The target is a DUF1330 domain-containing protein from Actinomycetes.

Target sequence: MSKGYVIFTEKISDSDALAAYSAAAVPSVIAAGGTAIIAGPPHLVAEGNWHGDITVVLEFESVATANAWYTGPDYQAVIAQRHEAATSNVVILEGFTPPTLA

Starting minibinder sequence: SLSEEEFRERAEEAIERFREYMESEGVDEDDIEEAVELLRELVENPDKEEELIRELAKMAKKNKDFKEYYIIFALGVGGPQAAEFLPLFVEYLQ

Computed backbone of the complex, before any changes:
């Protein structure tokens, strides 16, 4: 089954609020079976423009699970804290099943 | 849950990323080494979690880069440890 991904690009405006948001949001990610597989500043912006100071990628068992987490009550109850801490772009993407190499 | 070996490997990687990020921000080397030592002690001494996170929060009150990169460190460790490291840090930032 293909994994689901939620990608955040965040321009941070209040680091105390970011800490509070992160503490409040992490339990909902864990309960949904999600994992943060990328969190940090871009190593290099090789071309074009990249929004935000940090990029976070959450991985879920499926895109359906990722969407259920994002729209679900536990996460939605804390989403305003993210908005207080940062201006974000957020996208939900479905991964591929990697091909088998011979 | 993670084996002790898997946890240590993830934690070491997260600490090295923290060091690299703080270096890229131009933070003083002595401050970076102090923070890195506290993070290493936190990973190695679960019985001292509250004491060590309190010390990390003291450093973070004076430097917003510590706040952001501590959060990133906790996310990189992940799992139940992230669920413990972040609320205590927030509490001690107060």
């Amino acid at each position: 089954m293909s994994k689901g991904y939620v990608i955040f690009t965040e321009k941070i405006s209040d680091s105390d609020a970011l800490a509070a948001y992160s503490a409040a949001a992490v339990p909902s990610v864990i309960a949904a079976g999600g994992t943060a597989i990328i969190a940090g500043p871009p190593h290099l912006v090789a071309e074009g423009n990249w929004h935000g100071d940090i990029t976070v990628v959450l991985e879920f068992e499926s895109v359906a699970t990722a969407n259920a987490w994002y729209t679900g009550p536990d996460y939605q109850a804390v989403i305003a804290q993210r908005h207080e801490a940062a201006t974000s772009n957020v996208v939900i993407l479905e991964g591929f099943t990697p091909p088998t190499l011979a | 849950s993670l084996s002790e070996e898997e946890f240590r490997e993830r934690a070491e990687e997260a600490i090295e990323r923290f060091r690299e990020y703080m270096e890229s921000e131009g933070v003083d080397e002595d401050d970076i080494e102090e923070a890195v030592e506290l993070l290493r002690e936190l990973v190695e001494n679960p019985d001292k979690e509250e004491e060590l996170i309190r010390e990390l929060a003291k450093m973070a009150k004076k430097n917003k880069d510590f706040k952001e990169y501590y959060i990133i460190f906790a996310l990189g460790v992940g799992g139940p440890q992230a669920a413990e490291f972040l609320p205590l840090f927030v509490e001690y930032l107060q």

All structures and changes in binding described here come from computational prediction, and none are laboratory measurements.

What happens when the binder takes leucine in place of Ile72, tyrosine in place of Leu75, arginine in place of Phe89 and histidine in place of Leu93? In the starting design, the first template, Ile72 rests on target Ala39 and Gly40, and Leu75 on Ala39. Phe89 grazes target Ala19, and Leu93 grazes Asp16 and Ala19. The modelled interaction gets much weaker, and the mutant has no reliable placement. Tyrosine may be too bulky, but the four effects cannot be separated.

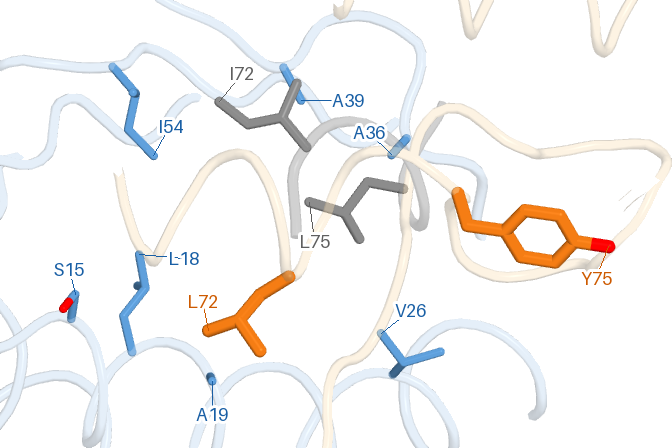
Leucine in place of Ile72 and tyrosine in place of Leu75, overlaid on the template's pose, with old side chains gray, new ones orange and target residues, including Ala36 and Ala39, blue. The close-ups each come from a single predicted structure, whose polar contacts are dashed; a bond that most other predictions lack is treated as absent in the text.

How does isoleucine in place of binder Val90, which sits against target Ala19 and Ala20, fare? It is expected to hurt badly, and no convincing complex forms. The fit against these alanines probably leaves little room for an extra carbon.

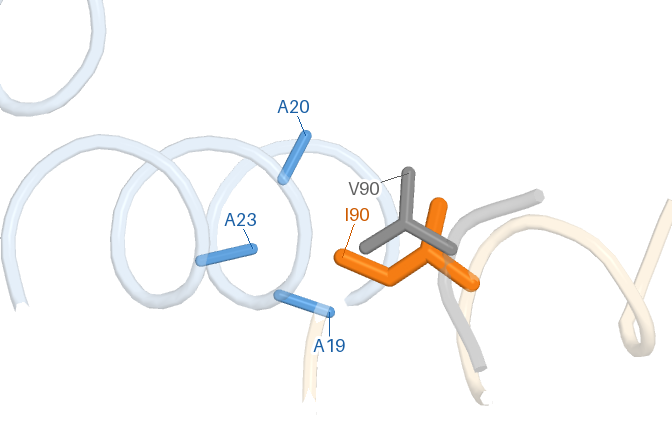
Isoleucine in place of Val90, beside target Ala19, Ala20 and Ala23.

What about arginine in place of Glu16, a residue in the binder's first helix with no steady target contact? The modelled interaction gets weaker, so the template stays. Arginine makes no lasting contact either, and the contacts do not explain the loss.

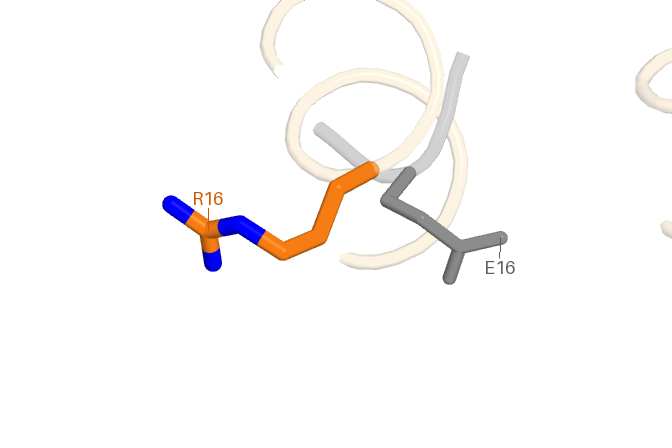
Arginine in place of Glu16, with no target residue close enough to draw.

Does lysine in place of Arg54, off the interface in the binder's third helix, make a difference? It is expected to help, and this mutant becomes the template. Lysine keeps the positive charge and also stays clear of the target, so the gain has no evident cause at the interface.

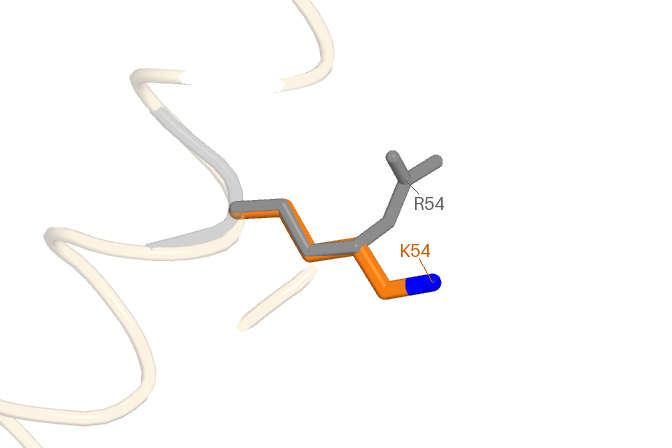
Lysine in place of Arg54, with no target residue nearby.

What comes of leucine in place of Tyr21, arginine in place of Lys64, leucine in place of Ile71 and isoleucine in place of Leu93? Binder Tyr21 lies on target Pro41, and Ile71 on target Leu18 and Ala19. Lys64 brushes target Ser15, while Leu93 skims Asp16 and Ala19. Together the substitutions are expected to hurt greatly, leaving the binder's position uncertain. Side-chain shape may matter even when the chemistry is similar, though no single change can be blamed.

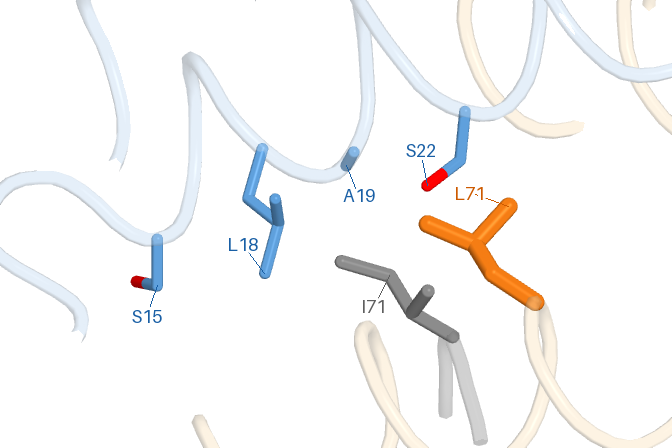
Leucine in place of Ile71, near target Ser15, Leu18, Ala19 and Ser22.

How does the binder respond to lysine in place of Pro87, which meets target Ala23 from the fifth helix? The modelled interaction gets stronger, and the substitution joins the template. Lys87 only grazes Ala23, but binder Val90 now settles against that alanine. Proline cannot donate a backbone hydrogen bond, so replacing it may let the helix sit more comfortably.

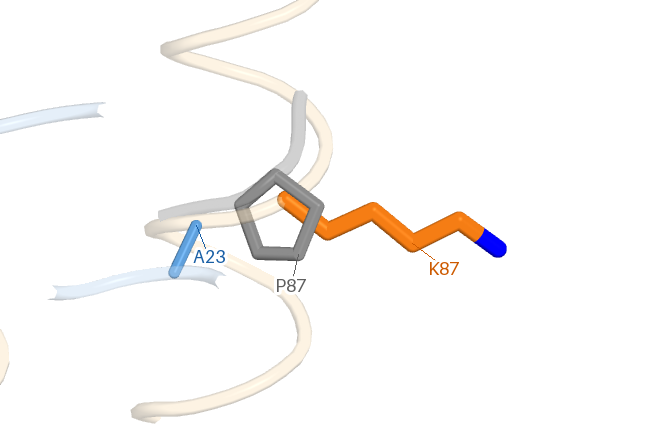
Lysine in place of Pro87, next to target Ala23.

What does glutamate in place of Arg40 do, at a site in the binder's second helix that has no stable target contact? The modelled interaction stays about the same, and the template is kept. Glu40 also stays off the target. Binder Glu68 gains contact with target Ser15 while Val90 loses target Ala23, shifts that may offset each other.

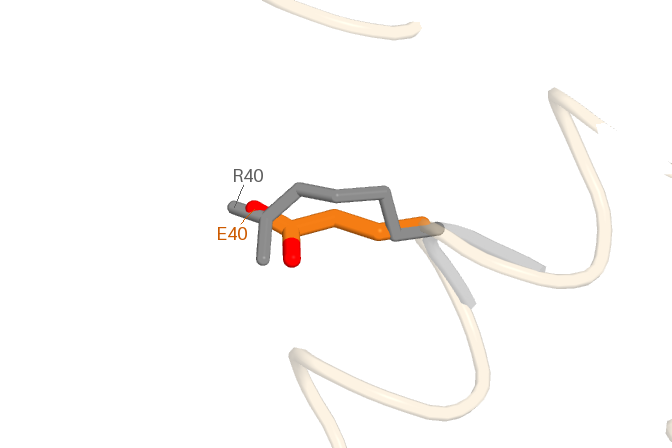
Glutamate in place of Arg40, with no target residue in view.

And valine in place of Ile53, a third-helix binder residue that does not engage the target? Little change is expected, and it is not carried forward. Valine makes no steady contact either, which probably explains the indifference.

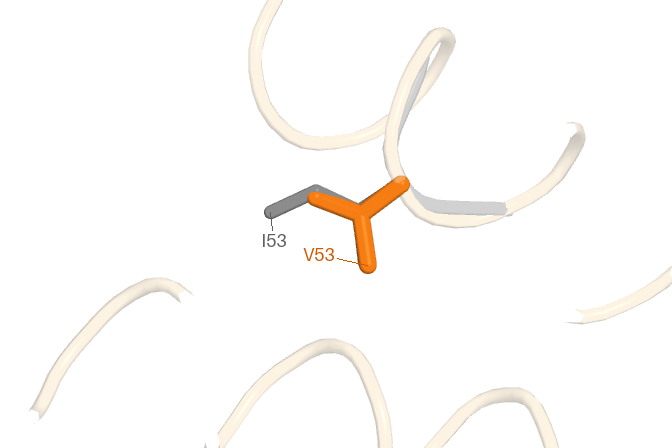
Valine in place of Ile53, with no target residue within drawing range.

Does glutamate in place of Asp30, outside the interface in the binder's second helix, matter? It is expected neither to help nor to hurt, so Asp30 stays. The longer side chain keeps its charge and still finds no target partner.

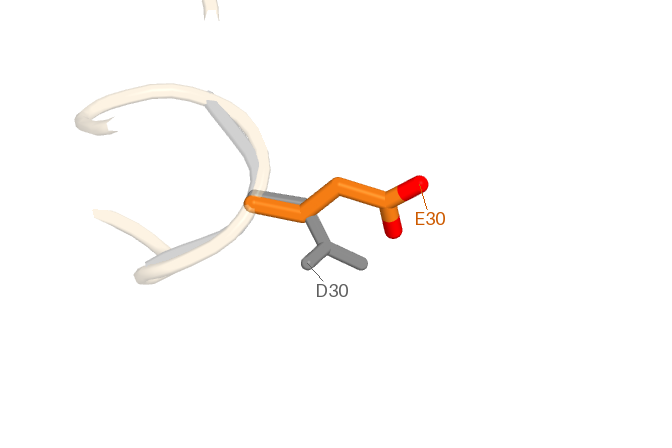
Glutamate in place of Asp30, with no target residue close by.

What of glutamate in place of Asp47, in a binder loop without lasting target contact? The modelled interaction holds roughly level, and the template is unchanged. Glu47 is likewise free of the target, and the loop appears to accept either acid.

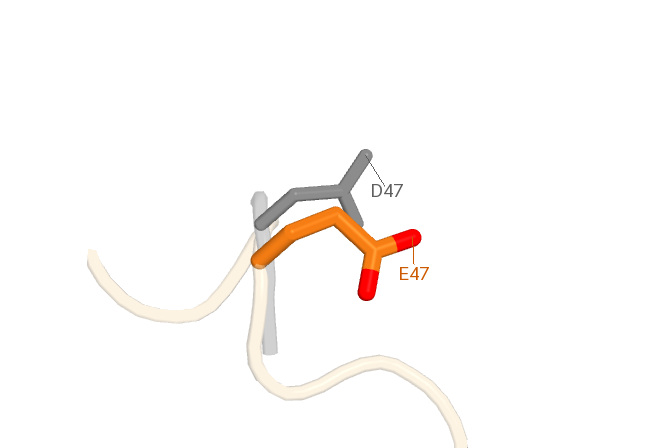
Glutamate in place of Asp47, with no target residue near enough to show.

How does aspartate in place of binder Ile71, which presses on target Leu18 and Ala19, turn out? The modelled interaction becomes far weaker, with no dependable docking. Burying a charge against these nonpolar residues probably costs its contact with water while offering no partner in return.

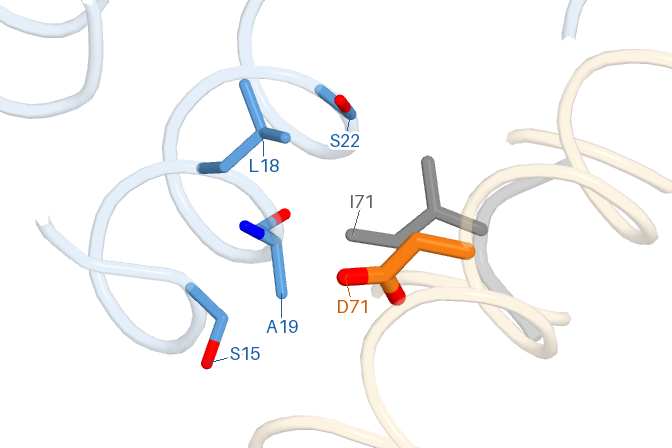
Aspartate in place of Ile71, facing target Leu18 and Ala19.

What follows from lysine in place of binder Leu93, which only brushes target Asp16 and Ala19? This is expected to hurt severely. Lys93 grazes Asp16 without forming a salt bridge. Binder Ala83 gains contact with target Val26 and Pro27, while binder Lys67, Ile72 and Leu86 lose their packing on target Ser15, Ala39 and Val26, respectively. The binder seems to shift, suggesting that Leu93 helps position it despite its light touch.

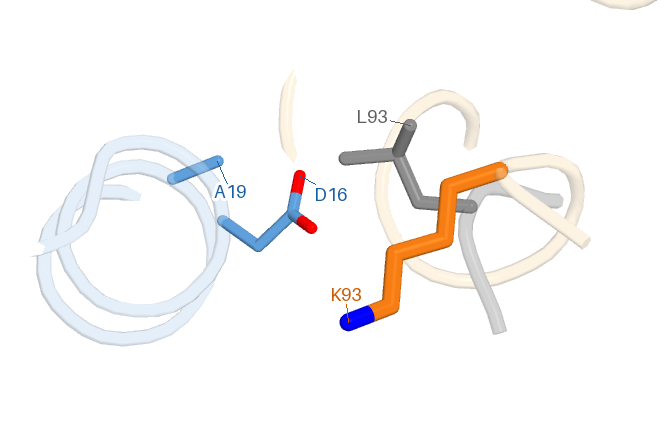
Lysine in place of Leu93, beside target Asp16 and Ala19.

What is the effect of alanine in place of binder Leu86, which covers target Ser22, Ala23 and Val26? The modelled interaction weakens sharply, and the mutant cannot be placed with confidence. A methyl group is probably too short to cover this stretch of the target helix.

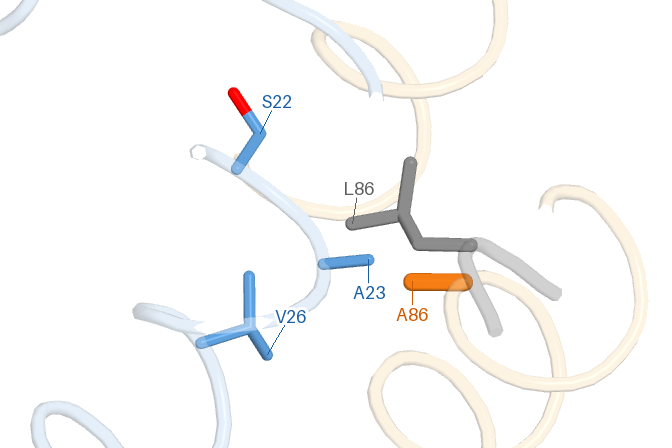
Alanine in place of Leu86, opposite target Ser22, Ala23 and Val26.

How does a mutant fare with phenylalanine in place of Tyr21, alanine in place of Leu52, lysine in place of Glu55 and isoleucine in place of Glu68? Binder Tyr21 contacts target Pro41 and Glu68 contacts target Ile12, while the other two lie off the interface. The set is expected to help, and all four enter the template. Phe21 covers target Gly40 as well as Pro41, Ile68 keeps the Ile12 contact, and binder Ile72 loses Gly40. Less polar side chains plausibly suit these nonpolar patches, but no substitution can be credited alone.

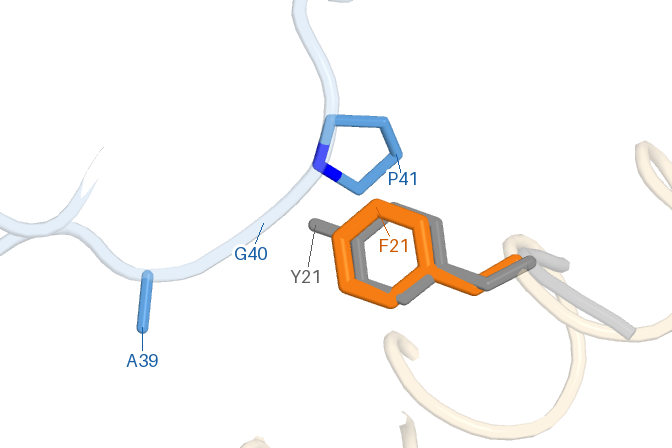
Phenylalanine in place of Tyr21, by target Ala39, Gly40 and Pro41.

What happens with lysine in place of Phe21, glutamate in place of Leu75, alanine in place of Gly79 and glutamate in place of Leu86? Binder Phe21 lies on target Gly40 and Pro41, Leu75 now on Ala36, and Leu86 on Ser22, Ala23 and Val26. Gly79, in a loop, skims target Ile30. The modelled interaction gets much weaker, and no trustworthy arrangement emerges. Putting charges on nonpolar contact sites is a likely cause, though each one's share is unknown.

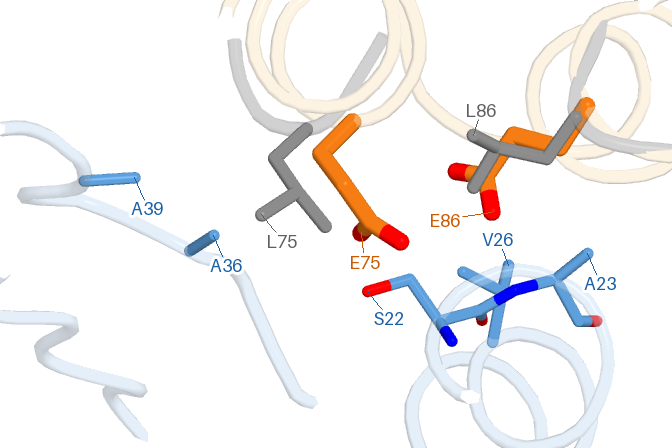
Glutamate in place of both Leu86 and Leu75, near target Ser22, Ala23, Val26, Ala36 and Ala39.

Does threonine in place of Arg10, which makes no steady target contact from the binder's first helix, alter anything? Predicted binding is about the same, and the template keeps arginine. Threonine forms no lasting contact either, so the charge here seems dispensable.

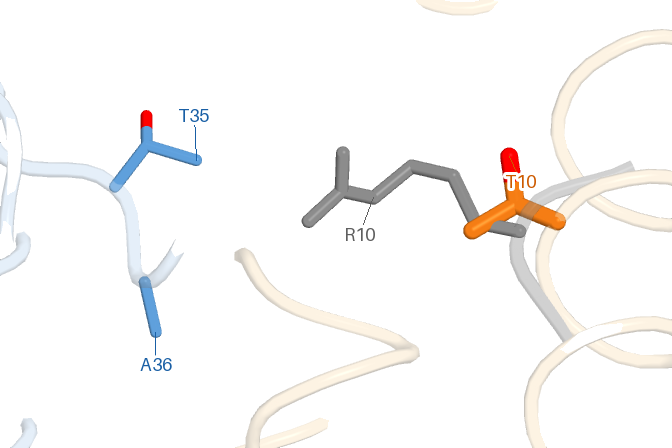
Threonine in place of Arg10, with target Thr35 and Ala36.

What results from serine in place of Arg10, tyrosine in place of Ile72, tryptophan in place of Pro80 and histidine in place of Leu86? Binder Arg10 has no steady partner, Ile72 rests on target Ala39, Pro80 grazes target Ile30, and Leu86 covers target Ser22, Ala23 and Val26. The combination is expected to hurt greatly.

Tyr72 nevertheless hydrogen bonds to target Glu10 and touches Leu18, Ala39, Ile54 and Val56, and the other three positions keep their contact patterns. Binder Lys67 gains a hydrogen bond to target Ser15 but loses packing on Asp16, Ile68 adds target Ser15 and Leu18, and Val90 loses target Ala20. The added contacts may come at the price of crowding or of burying polar groups, but the cause is not isolated.

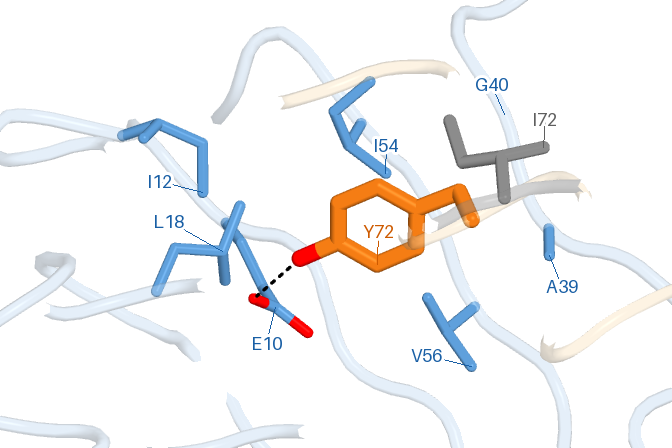
Tyrosine in place of Ile72, among target Glu10, Leu18, Ala39, Ile54 and Val56.

What about tyrosine in place of Arg10, histidine in place of Lys67, valine in place of Lys87 and tryptophan in place of Leu93? Binder Lys67 lies against target Ser15 and forms a salt bridge with Asp16. Lys87 brushes target Ala23, Leu93 brushes Asp16 and Ala19, and Arg10 is unengaged. The modelled interaction is far weaker, with no clear binding position. Mostly neutral histidine would be a poor partner for the aspartate, and tryptophan may crowd the edge, but neither is tested alone.

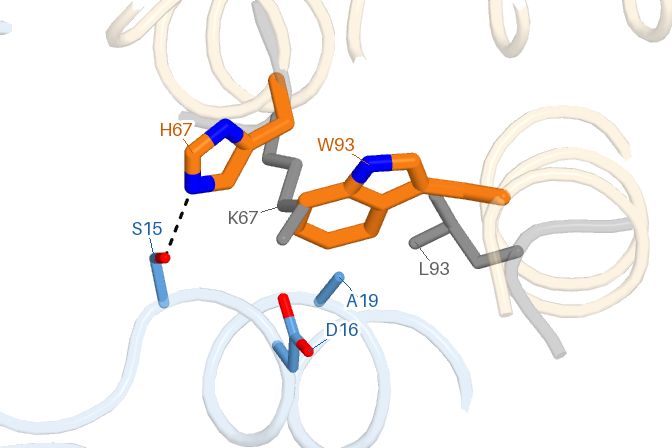
Histidine in place of Lys67 and tryptophan in place of Leu93, near target Ser15, Asp16 and Ala19.

How does the binder take phenylalanine in place of Tyr69, aspartate in place of Ile71, valine in place of Leu75 and serine in place of Lys87? Tyr69 meets target Pro41, Ile71 target Leu18 and Ala19, and Leu75 target Ala36, while Lys87 skims target Ala23. These substitutions are expected to hurt badly, and the complex cannot be modelled reliably. Aspartate at position 71 causes a large predicted loss alone and could account for this one, so little is learned about the others.

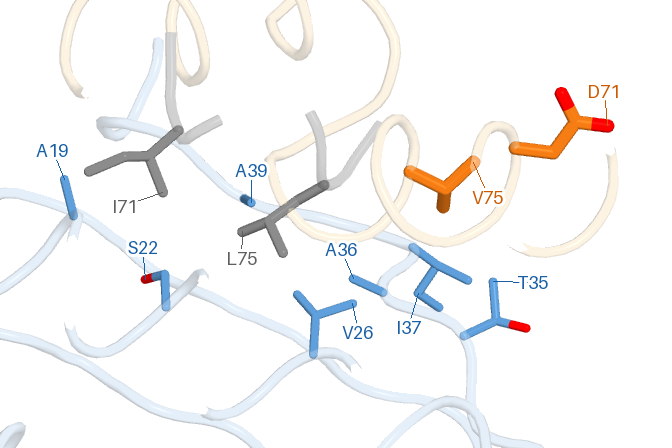
Valine in place of Leu75 and aspartate in place of Ile71, near target Ala19, Ser22, Val26, Ala36 and Ala39.

The best design overall carries Phe21, Ala52, Lys54, Lys55, Ile68 and Lys87. Its interface is confidently predicted, and its modelled interaction is far stronger than that of the starting design.

Final sequence: SLSEEEFRERAEEAIERFREFMESEGVDEDDIEEAVELLRELVENPDKEEEAIKKLAKMAKKNKDFKIYYIIFALGVGGPQAAEFLKLFVEYLQ

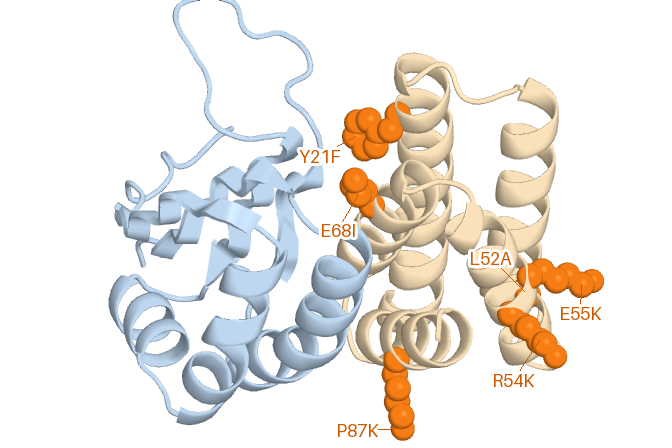
The whole final complex, with the target pale blue, the binder pale orange and side chains that differ from the start as orange spheres.

The predictions favor a closely fitted, mostly nonpolar face built on the binder's fourth and fifth helices. Against the target's alanine-rich helix, they favor Ile71 on Leu18 and Ala19, a full-sized Leu86 across Ser22, Ala23 and Val26, and a compact Val90 on Ala19, Ala20 and Ala23. On the target's strands, binder Ile68, Ile72 and Leu75 supply aliphatic packing for Ile12, Ala39 and Ala36, respectively, while the rings of binder Phe21 and Tyr69 meet target Pro41.

Around this face, the favored binder keeps Lys67 paired with target Asp16, leucine at position 93 and lysine rather than proline at 87. Lysine at 54 is also preferred, for reasons the contacts do not reveal. The predictions argue against aspartate at 71, lysine at 93, shrinking Leu86 and enlarging Val90. Less directly, they discourage adding charges or bulky rings across the nonpolar face, even when a ring makes new contacts.